The target is the bacterial large ribosomal subunit protein uL6.

Target sequence: MSRIGKKPVVIPSGVTVEKKENLLTVKGPKGQLQFDINENVDVAIEEKEVVVTRRDEKKFSKSIHGTTRAIINNLVVGVSEGFTKELVLHGVGYKMEVSGKYLILSLGYSHPIYFYIPEGITMEPTQPISNTSSLKITGIDKVLIGMVASKIRSMRKPEPYKGKGFRYKDEHIIRKAGKAAKK

Starting minibinder sequence: GIEEKARRFLESLRNDGGLYERLEREAEEEVEELREKYGNIIIPKYLAVVLADLADNYMKEKGVPEEDRSDIVQILFKIFLREFRERRRQ

The predicted pose of the binder on its target:
Amino acid sequence: MSRIGKKPVVIPSGVTVEKKENLLTVKGPKGQLQFDINENVDVAIEEKEVVVTRRDEKKFSKSIHGTTRAIINNLVVGVSEGFTKELVLHGVGYKMEVSGKYLILSLGYSHPIYFYIPEGITMEPTQPISNTSSLKITGIDKVLIGMVASKIRSMRKPEPYKGKGFRYKDEHIIRKAGKAAKK
Amino acid sequence: GIEEKARRFLESLRNDGGLYERLEREAEEEVEELREKYGNIIIPKYLAVVLADLADNYMKEKGVPEEDRSDIVQILFKIFLREFRERRRQ
């Protein structure tokens, strides 16, 4: 470990990082992201890496130092490789469709739900097969993808008994005591 | 155009007897897990996303057509993001 706790964030080929005052701009092949740096951390941009240092040894500054480094790393990965999160939807008559700027969800309620797709997010639902469909959520902002996936999942949370509703693709569904095989 | 329509809607929302304050409070609640995980350092963007979504839901309840709502929501997000970034820096 470095004496500041964590390794610098490596800047891969094709990614540029610029800082103006406390606004960090990260550009890559898949787009660009901006991030407001907290006043209690300093961010230094070197030729091939980003170094995050805290301004003091207070508990708050130590906490945001680690968080800031993690966020910057995710920005770099996002604009270079991108992120994907997948939801699986189970249920008779449940379906999803993208129309214009909205994901339209039929989830057994009286009316379909229209979910506005934020800028920078791409959604790819599949047609139901055996009452199962999936939704691939793709973008460069990892936090935004997580928020959007969590919000959509909350619209019909998984039922432990029948498994109806949304689950994350990597989520285990526990229906009995004792465990299903894990990957 | 559409930007002027979005600003007029926002003014209407802010003048409607505490409605805007309730939506903003609800948006703060929705981002609370992010605040716990990341602190305040990323909140302006995600608070703006949630508040724009809540405003869209309100427009839907009032019968605003989808095509008008989608354009207005994009502009509202940009307005909210700028305001929240300025507020945080002050």

All structures and changes in binding described here are computed predictions, and none has been confirmed by measurement.

The binder with Y38I should bind the target far less avidly than the running best, which is the starting design. Tyr38, in the binder's helix 2, rests against the target's Thr67, Ile71 and Val143. With isoleucine there, the complex cannot be modelled reliably. Isoleucine is hydrophobic but shorter and branched near the backbone, so it may lack the reach of the aromatic ring. Tyr38 stays.

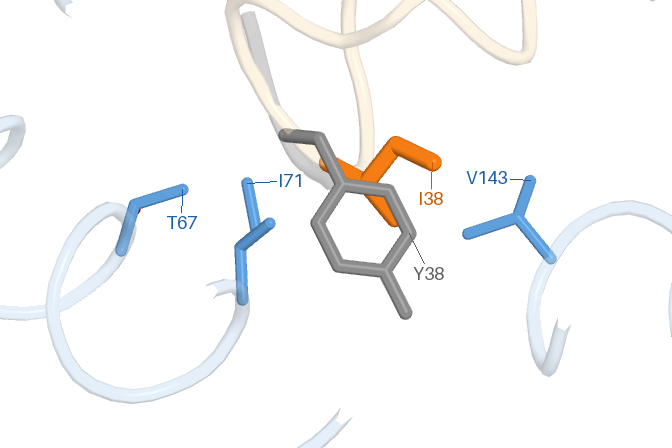
Y38I beside target Thr67, Ile71 and Val143, with the old side chain in gray, the new one in orange and the target's residues in blue. In every panel, a dashed line is a polar contact in that particular model; the discussion ignores those that don't recur across predictions.

With E30D, the predicted affinity of the binder for the target falls. Glu30, also in helix 2, forms a salt bridge with the target's Lys151, and aspartate forms one too. The shorter side chain may hold the charges in a poorer geometry, but the contacts alone do not explain the loss. The running best keeps Glu30.

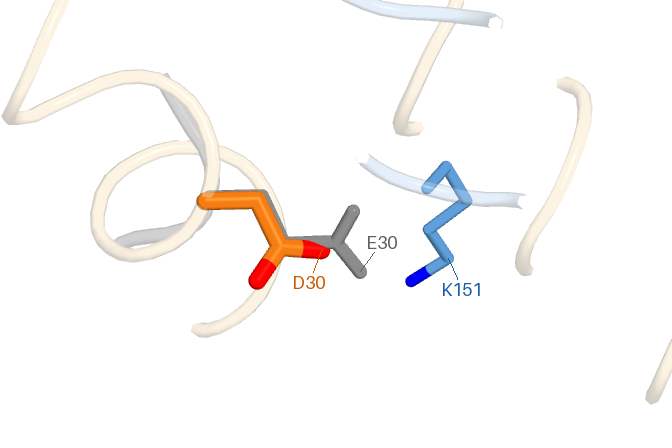
E30D and the target's Lys151.

The Y38A variant of the binder is predicted to lose a great deal of affinity. No dependable binding arrangement emerges once the ring that met target Thr67, Ile71 and Val143 is cut back to a methyl group. Since isoleucine fares badly as well, nonpolar character alone seems insufficient here, and the tyrosine is retained.

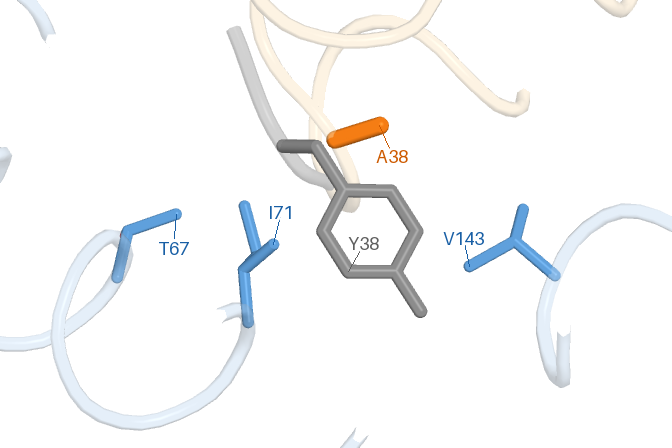
Y38A with target Thr67, Ile71 and Val143.

When introduced together into this binder, I42N and K60M are predicted to improve binding to the target. In a binder loop, Ile42 lies against target Phe35, Ile71 and Val143, whereas Asn42 only grazes Gln34. In helix 3, Lys60 hardly reaches target Pro112 and Tyr114, whereas Met60 settles against Tyr114, an aromatic partner well suited to its flexible, nonpolar side chain.

The interface also shifts elsewhere. Binder Asp53 gains a salt bridge to target Lys151, and binder Arg69 a hydrogen bond to target Tyr102. The binder's Ile41 moves from target Phe35 to Val143, and its Tyr38 leaves target Thr67 and Ile71. The benefit cannot be assigned to either change alone, and both enter the running best.

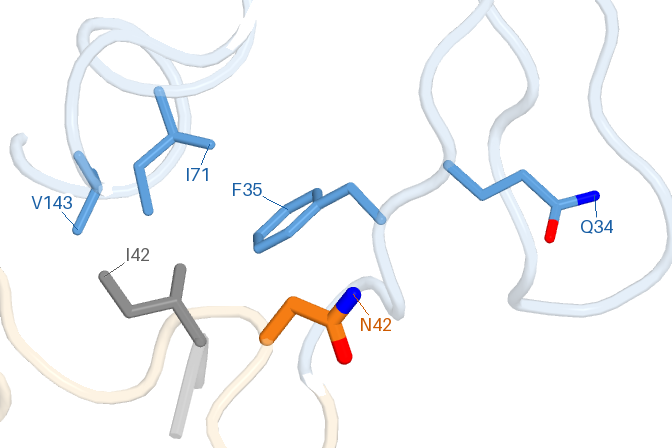
I42N among target Gln34, Phe35, Ile71 and Val143.

Against the target, the K45R variant is expected to perform far worse than the running best. Lys45, in the binder's helix 3, makes a salt bridge with target Asp141. Arginine preserves the charge, yet the binder can no longer be placed with confidence. Its broad guanidinium group may fit poorly where the compact amine of lysine sits. Lys45 remains.

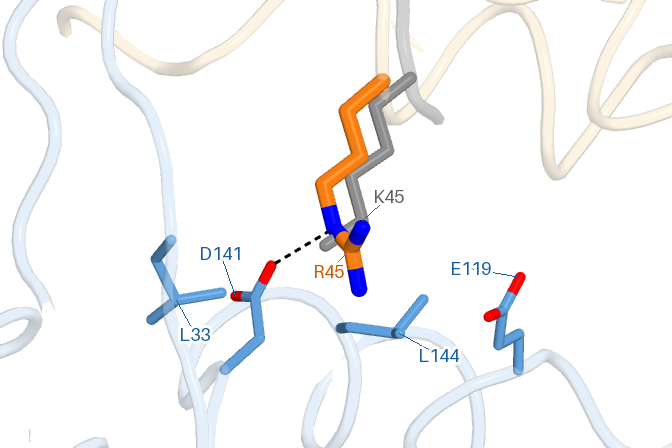
K45R near target Leu33, Glu119, Asp141 and Leu144.

Introducing Y46F and D53G into the binder keeps its predicted affinity about the same. Binder Tyr46 hydrogen-bonds to target Asp141 and lies against Val143, Leu144 and Met147. Phenylalanine keeps only the contacts with Val143 and Leu144. Gly53 gives up the salt bridge to target Lys151, binder Val49 leaves target Leu144 and Met147, and binder Val50 also leaves Met147. New packing of binder Asn40 against target Phe35 may partly compensate. In this combination, both the hydroxyl and the salt bridge appear dispensable, but neither change is adopted.

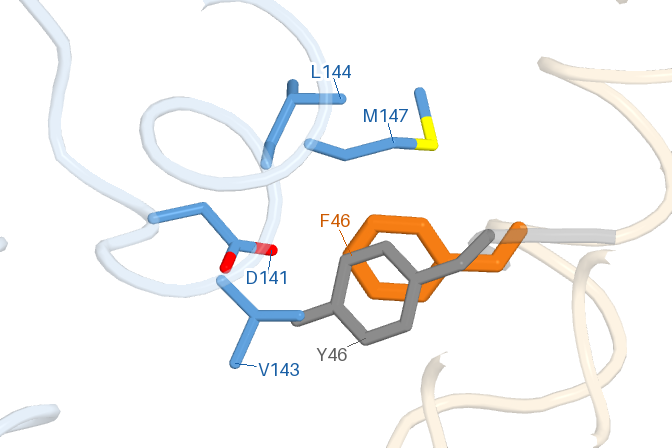
Y46F with target Asp141, Val143, Leu144 and Met147.

The binder with N40H and R69A should bind much less avidly than the running best. Its loop residue Asn40 only brushes target Phe35, while Arg69, in helix 4, leans on target Tyr102 and hydrogen-bonds to it. The variant yields no trustworthy model of the complex. Loss of the arginine contact, the bulk of histidine, or both could be responsible, and the pair is set aside.

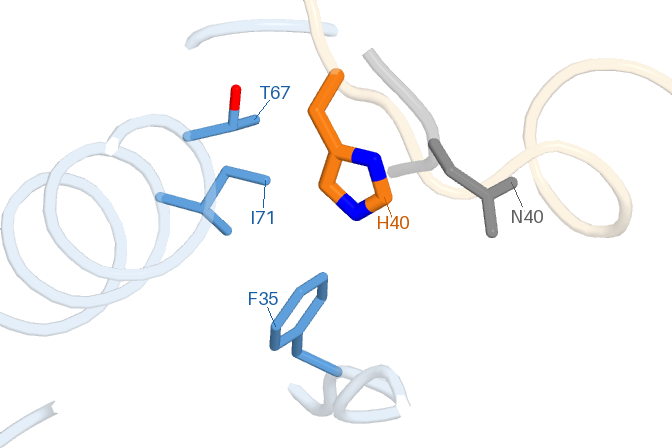
N40H, overlaid on the earlier design's pose, with target Phe35, Thr67 and Ile71.

With D53Q, the computed affinity of the binder rises. Binder Asp53 pairs with target Lys151, whereas Gln53 lies along target Phe115 and Tyr116 and hydrogen-bonds to the backbone of Tyr116. A longer, neutral amide can reach this strand and satisfy an exposed backbone group, which is apparently worth more than the salt bridge it replaces. Gln53 joins the running best.

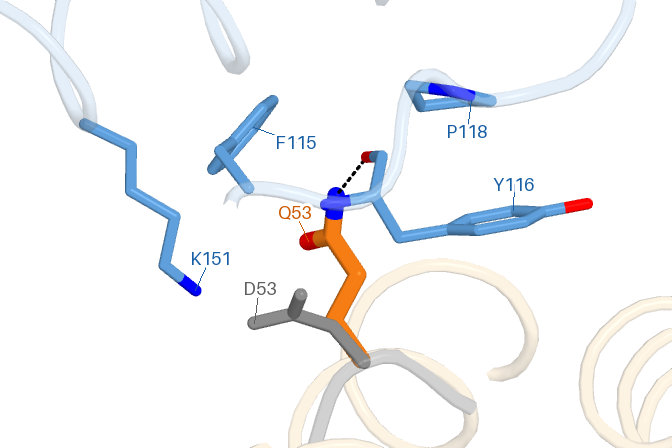
D53Q beside target Phe115, Tyr116, Pro118 and Lys151.

The variant carrying Y46K and R69Y is predicted to lose affinity sharply. Binder Tyr46 covers target Val143 and Leu144 while bonding to Asp141, and binder Arg69 bonds to target Tyr102. After the changes, the binder's position is too uncertain for contacts to be read. Burying a lysine charge against nonpolar side chains is plausibly costly, although R69Y may contribute. Neither is kept.

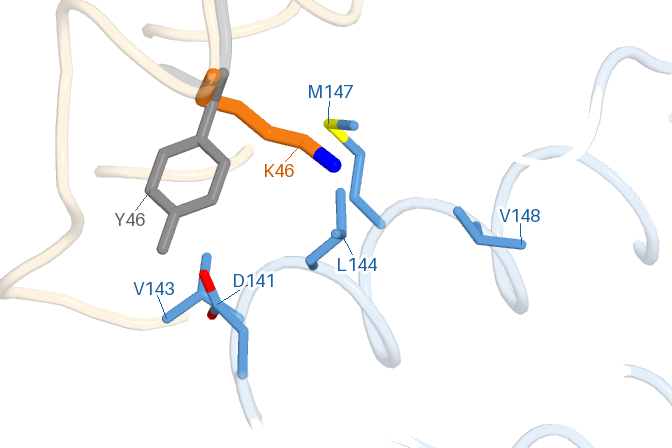
Y46K, superimposed on the earlier design's pose, with target Asp141, Val143, Leu144, Met147 and Val148.

When introduced into this binder, E30D and Y46M have little net effect on predicted binding. Asp30 maintains the salt bridge to target Lys151. Met46 loses the hydrogen bond to target Asp141 but still covers Val143 and Leu144, much as phenylalanine does, and binder Asn40 again gains contact with target Phe35. Because E30D alone is unfavorable in the starting design, either methionine offsets it or its cost depends on the surrounding sequence. The running best is unchanged.

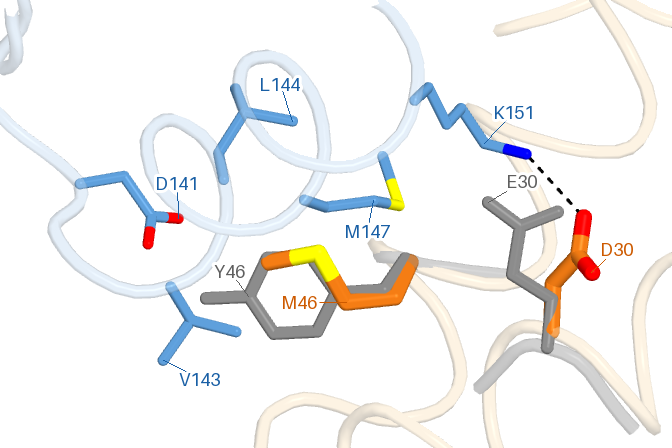
Y46M and E30D with target Asp141, Val143, Leu144, Met147 and Lys151.

Against the target, the variant with Y46N and V49Y is predicted to perform much worse than the running best. Both positions lie on one face of the binder's helix 3, where Tyr46 meets target Asp141, Val143 and Leu144, and Val49 nestles among target Pro118, Leu144 and Met147. The variant has no reliable bound structure. Asparagine may cover the nonpolar surface poorly, and tyrosine may crowd the space that valine fills. Both changes are dropped.

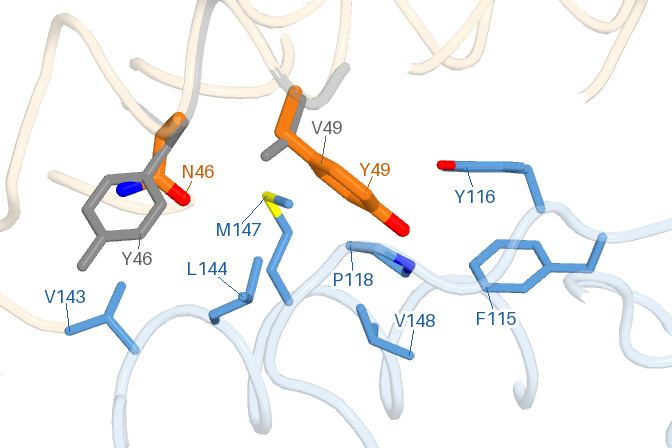
V49Y and Y46N, laid onto the earlier design's pose, with target residues including Pro118, Val143, Leu144 and Met147.

Introducing V49F into the binder greatly lowers its predicted affinity. Phe49 touches target Met147 and Val148 but loses valine's contacts with Pro118 and Leu144, and the neighboring binder Val50 parts from Met147. This single change suggests that an aromatic ring is too large to sit as valine does, which could also account for the preceding variant. Val49 stays.

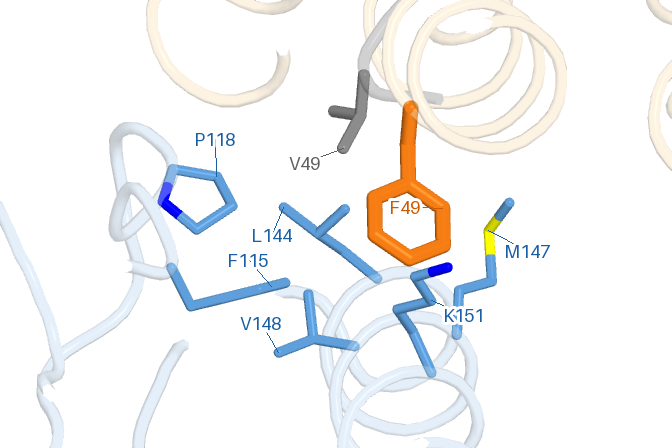
V49F among target Phe115, Pro118, Leu144, Met147, Val148 and Lys151.

The binder with V50A and Q74D should bind the target more avidly than the running best. Val50 presses against target Met147, whereas Ala50 only skims Met147 and Lys151. In helix 4, Gln74 hydrogen-bonds to target Lys101. Asp74 turns this into a salt bridge and also contacts target Tyr116, with a hydrogen bond. Elsewhere, binder Asn42 now meets target Phe35 and bonds to the backbone of Asp36, and binder Gln53 bonds to target Lys151.

A carboxylate suits a site offering both a positive charge and a hydrogen-bond donor, and the smaller alanine may let helix 3 settle differently. Their contributions cannot be separated, and both are carried forward.

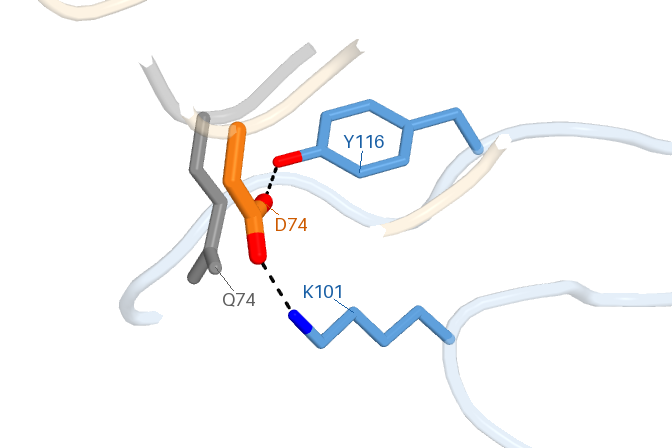
Q74D with target Lys101 and Tyr116.

With S70I, the modelled affinity falls. Ser70, in the binder's helix 4, sits against target Lys101 and Tyr102, and isoleucine touches the same residues, so the contacts offer no clear cause. A larger nonpolar group may be awkward among the polar interactions nearby. Ser70 is retained.

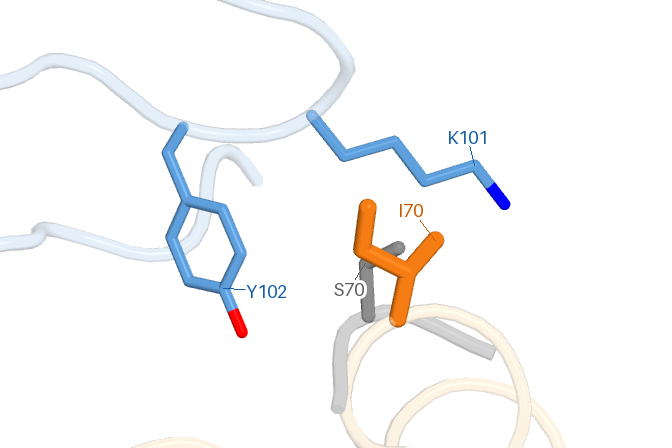
S70I beside target Lys101 and Tyr102.

The variant with N42S and Y46L is expected to lose affinity. Binder Asn42 contacts target Phe35 and bonds to the backbone of Asp36, while the shorter serine makes only glancing contact with Gln34 and Phe35. Leu46 still covers target Val143 and Leu144 but loses Met147 and the bond to Asp141. Binder Glu66 gains a contact with target Tyr102. Since other nonpolar residues are tolerated at position 46, the lost backbone bond is a plausible cause, though leucine's shape may also matter. Neither change is adopted.

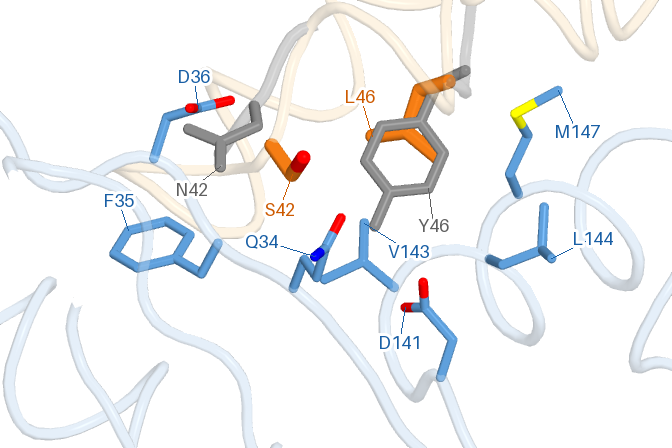
Y46L and N42S with target Gln34, Phe35, Asp36, Asp141, Val143, Leu144 and Met147.

When introduced into this binder, D56A and R69Y impair predicted binding. Asp56 and Arg69 each hydrogen-bond to target Tyr102. Ala56 makes no lasting contact, and Tyr69 lies against target Tyr102 and Tyr114 without that bond. Binder Glu66 gains a hydrogen bond to target Tyr114, and binder Ser70 to the backbone of target Lys101. However, the binder's Met60 leaves Tyr114, and its Asn42 loses target Phe35 and the bond to Asp36. The new contacts apparently do not repay those lost, and the running best stands.

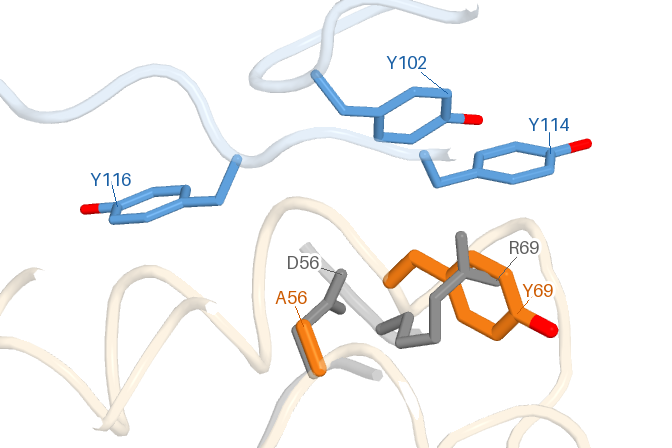
R69Y and D56A near target Tyr102, Tyr114 and Tyr116.

Against the target, the variant with E30F and S70F is predicted to perform far worse than the running best. Phe30 trades the salt bridge with target Lys151 for contact with Met147, while Phe70 stays against target Lys101 and Tyr102. Binder Gln53 loses its bond to Lys151, and binder Asn42 loses target Phe35 and the backbone bond to Asp36. The missing charge pair and added bulk at position 70 could both contribute, the latter in keeping with S70I. Neither change is kept.

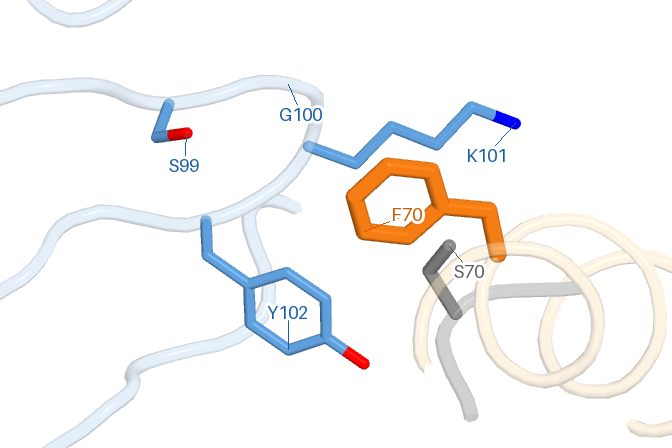
S70F with target Ser99, Gly100, Lys101 and Tyr102.

The best design overall carries I42N, V50A, D53Q, K60M and Q74D. It is predicted to bind far better than the starting design, and its interface is modelled with confidence.

Final sequence: GIEEKARRFLESLRNDGGLYERLEREAEEEVEELREKYGNINIPKYLAVALAQLADNYMMEKGVPEEDRSDIVDILFKIFLREFRERRRQ

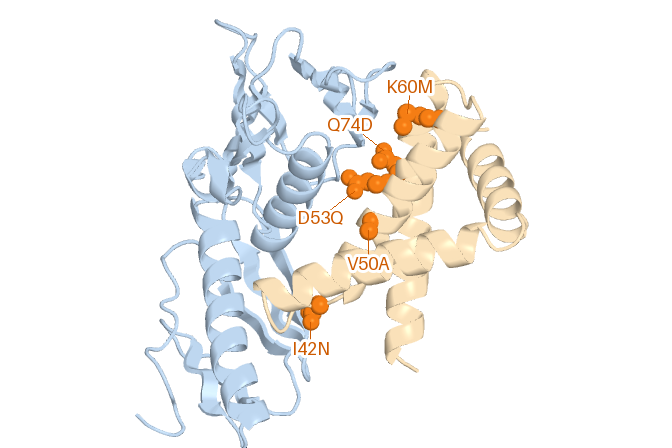
The whole final complex, with the target in pale blue, the binder in pale orange and the side chains that differ from the start as orange spheres.

The predictions favor a binder that covers the target's nonpolar patch at Val143, Leu144 and Met147 with closely fitting side chains. Binder Leu34, Tyr38, Ile41, Tyr46 and Val49 do this work. Position 38 favors tyrosine over smaller aliphatic residues, and position 49 favors compact valine. Position 46 accepts phenylalanine or methionine in the pairs tried, suggesting that nonpolar coverage matters more there than the hydroxyl.

Around this patch, the favored binder supplies complementary charges: Glu30 for target Lys151, Lys45 for target Asp141, Asp71 and Asp74 for target Lys101, and Arg88 for target Asp36. Its Gln53 and Asn42 offer amides to the target backbone, its Asp56 and Arg69 bond to target Tyr102, and its Met60 rests on target Tyr114. Of the adopted changes, only D53Q is supported in isolation.

The predictions argue against aromatic bulk at binder position 49, large nonpolar residues at 70 and arginine at 45. Less directly, paired changes argue against lysine or asparagine at 46 and against removing the polar contacts made by positions 30, 42, 56 and 69.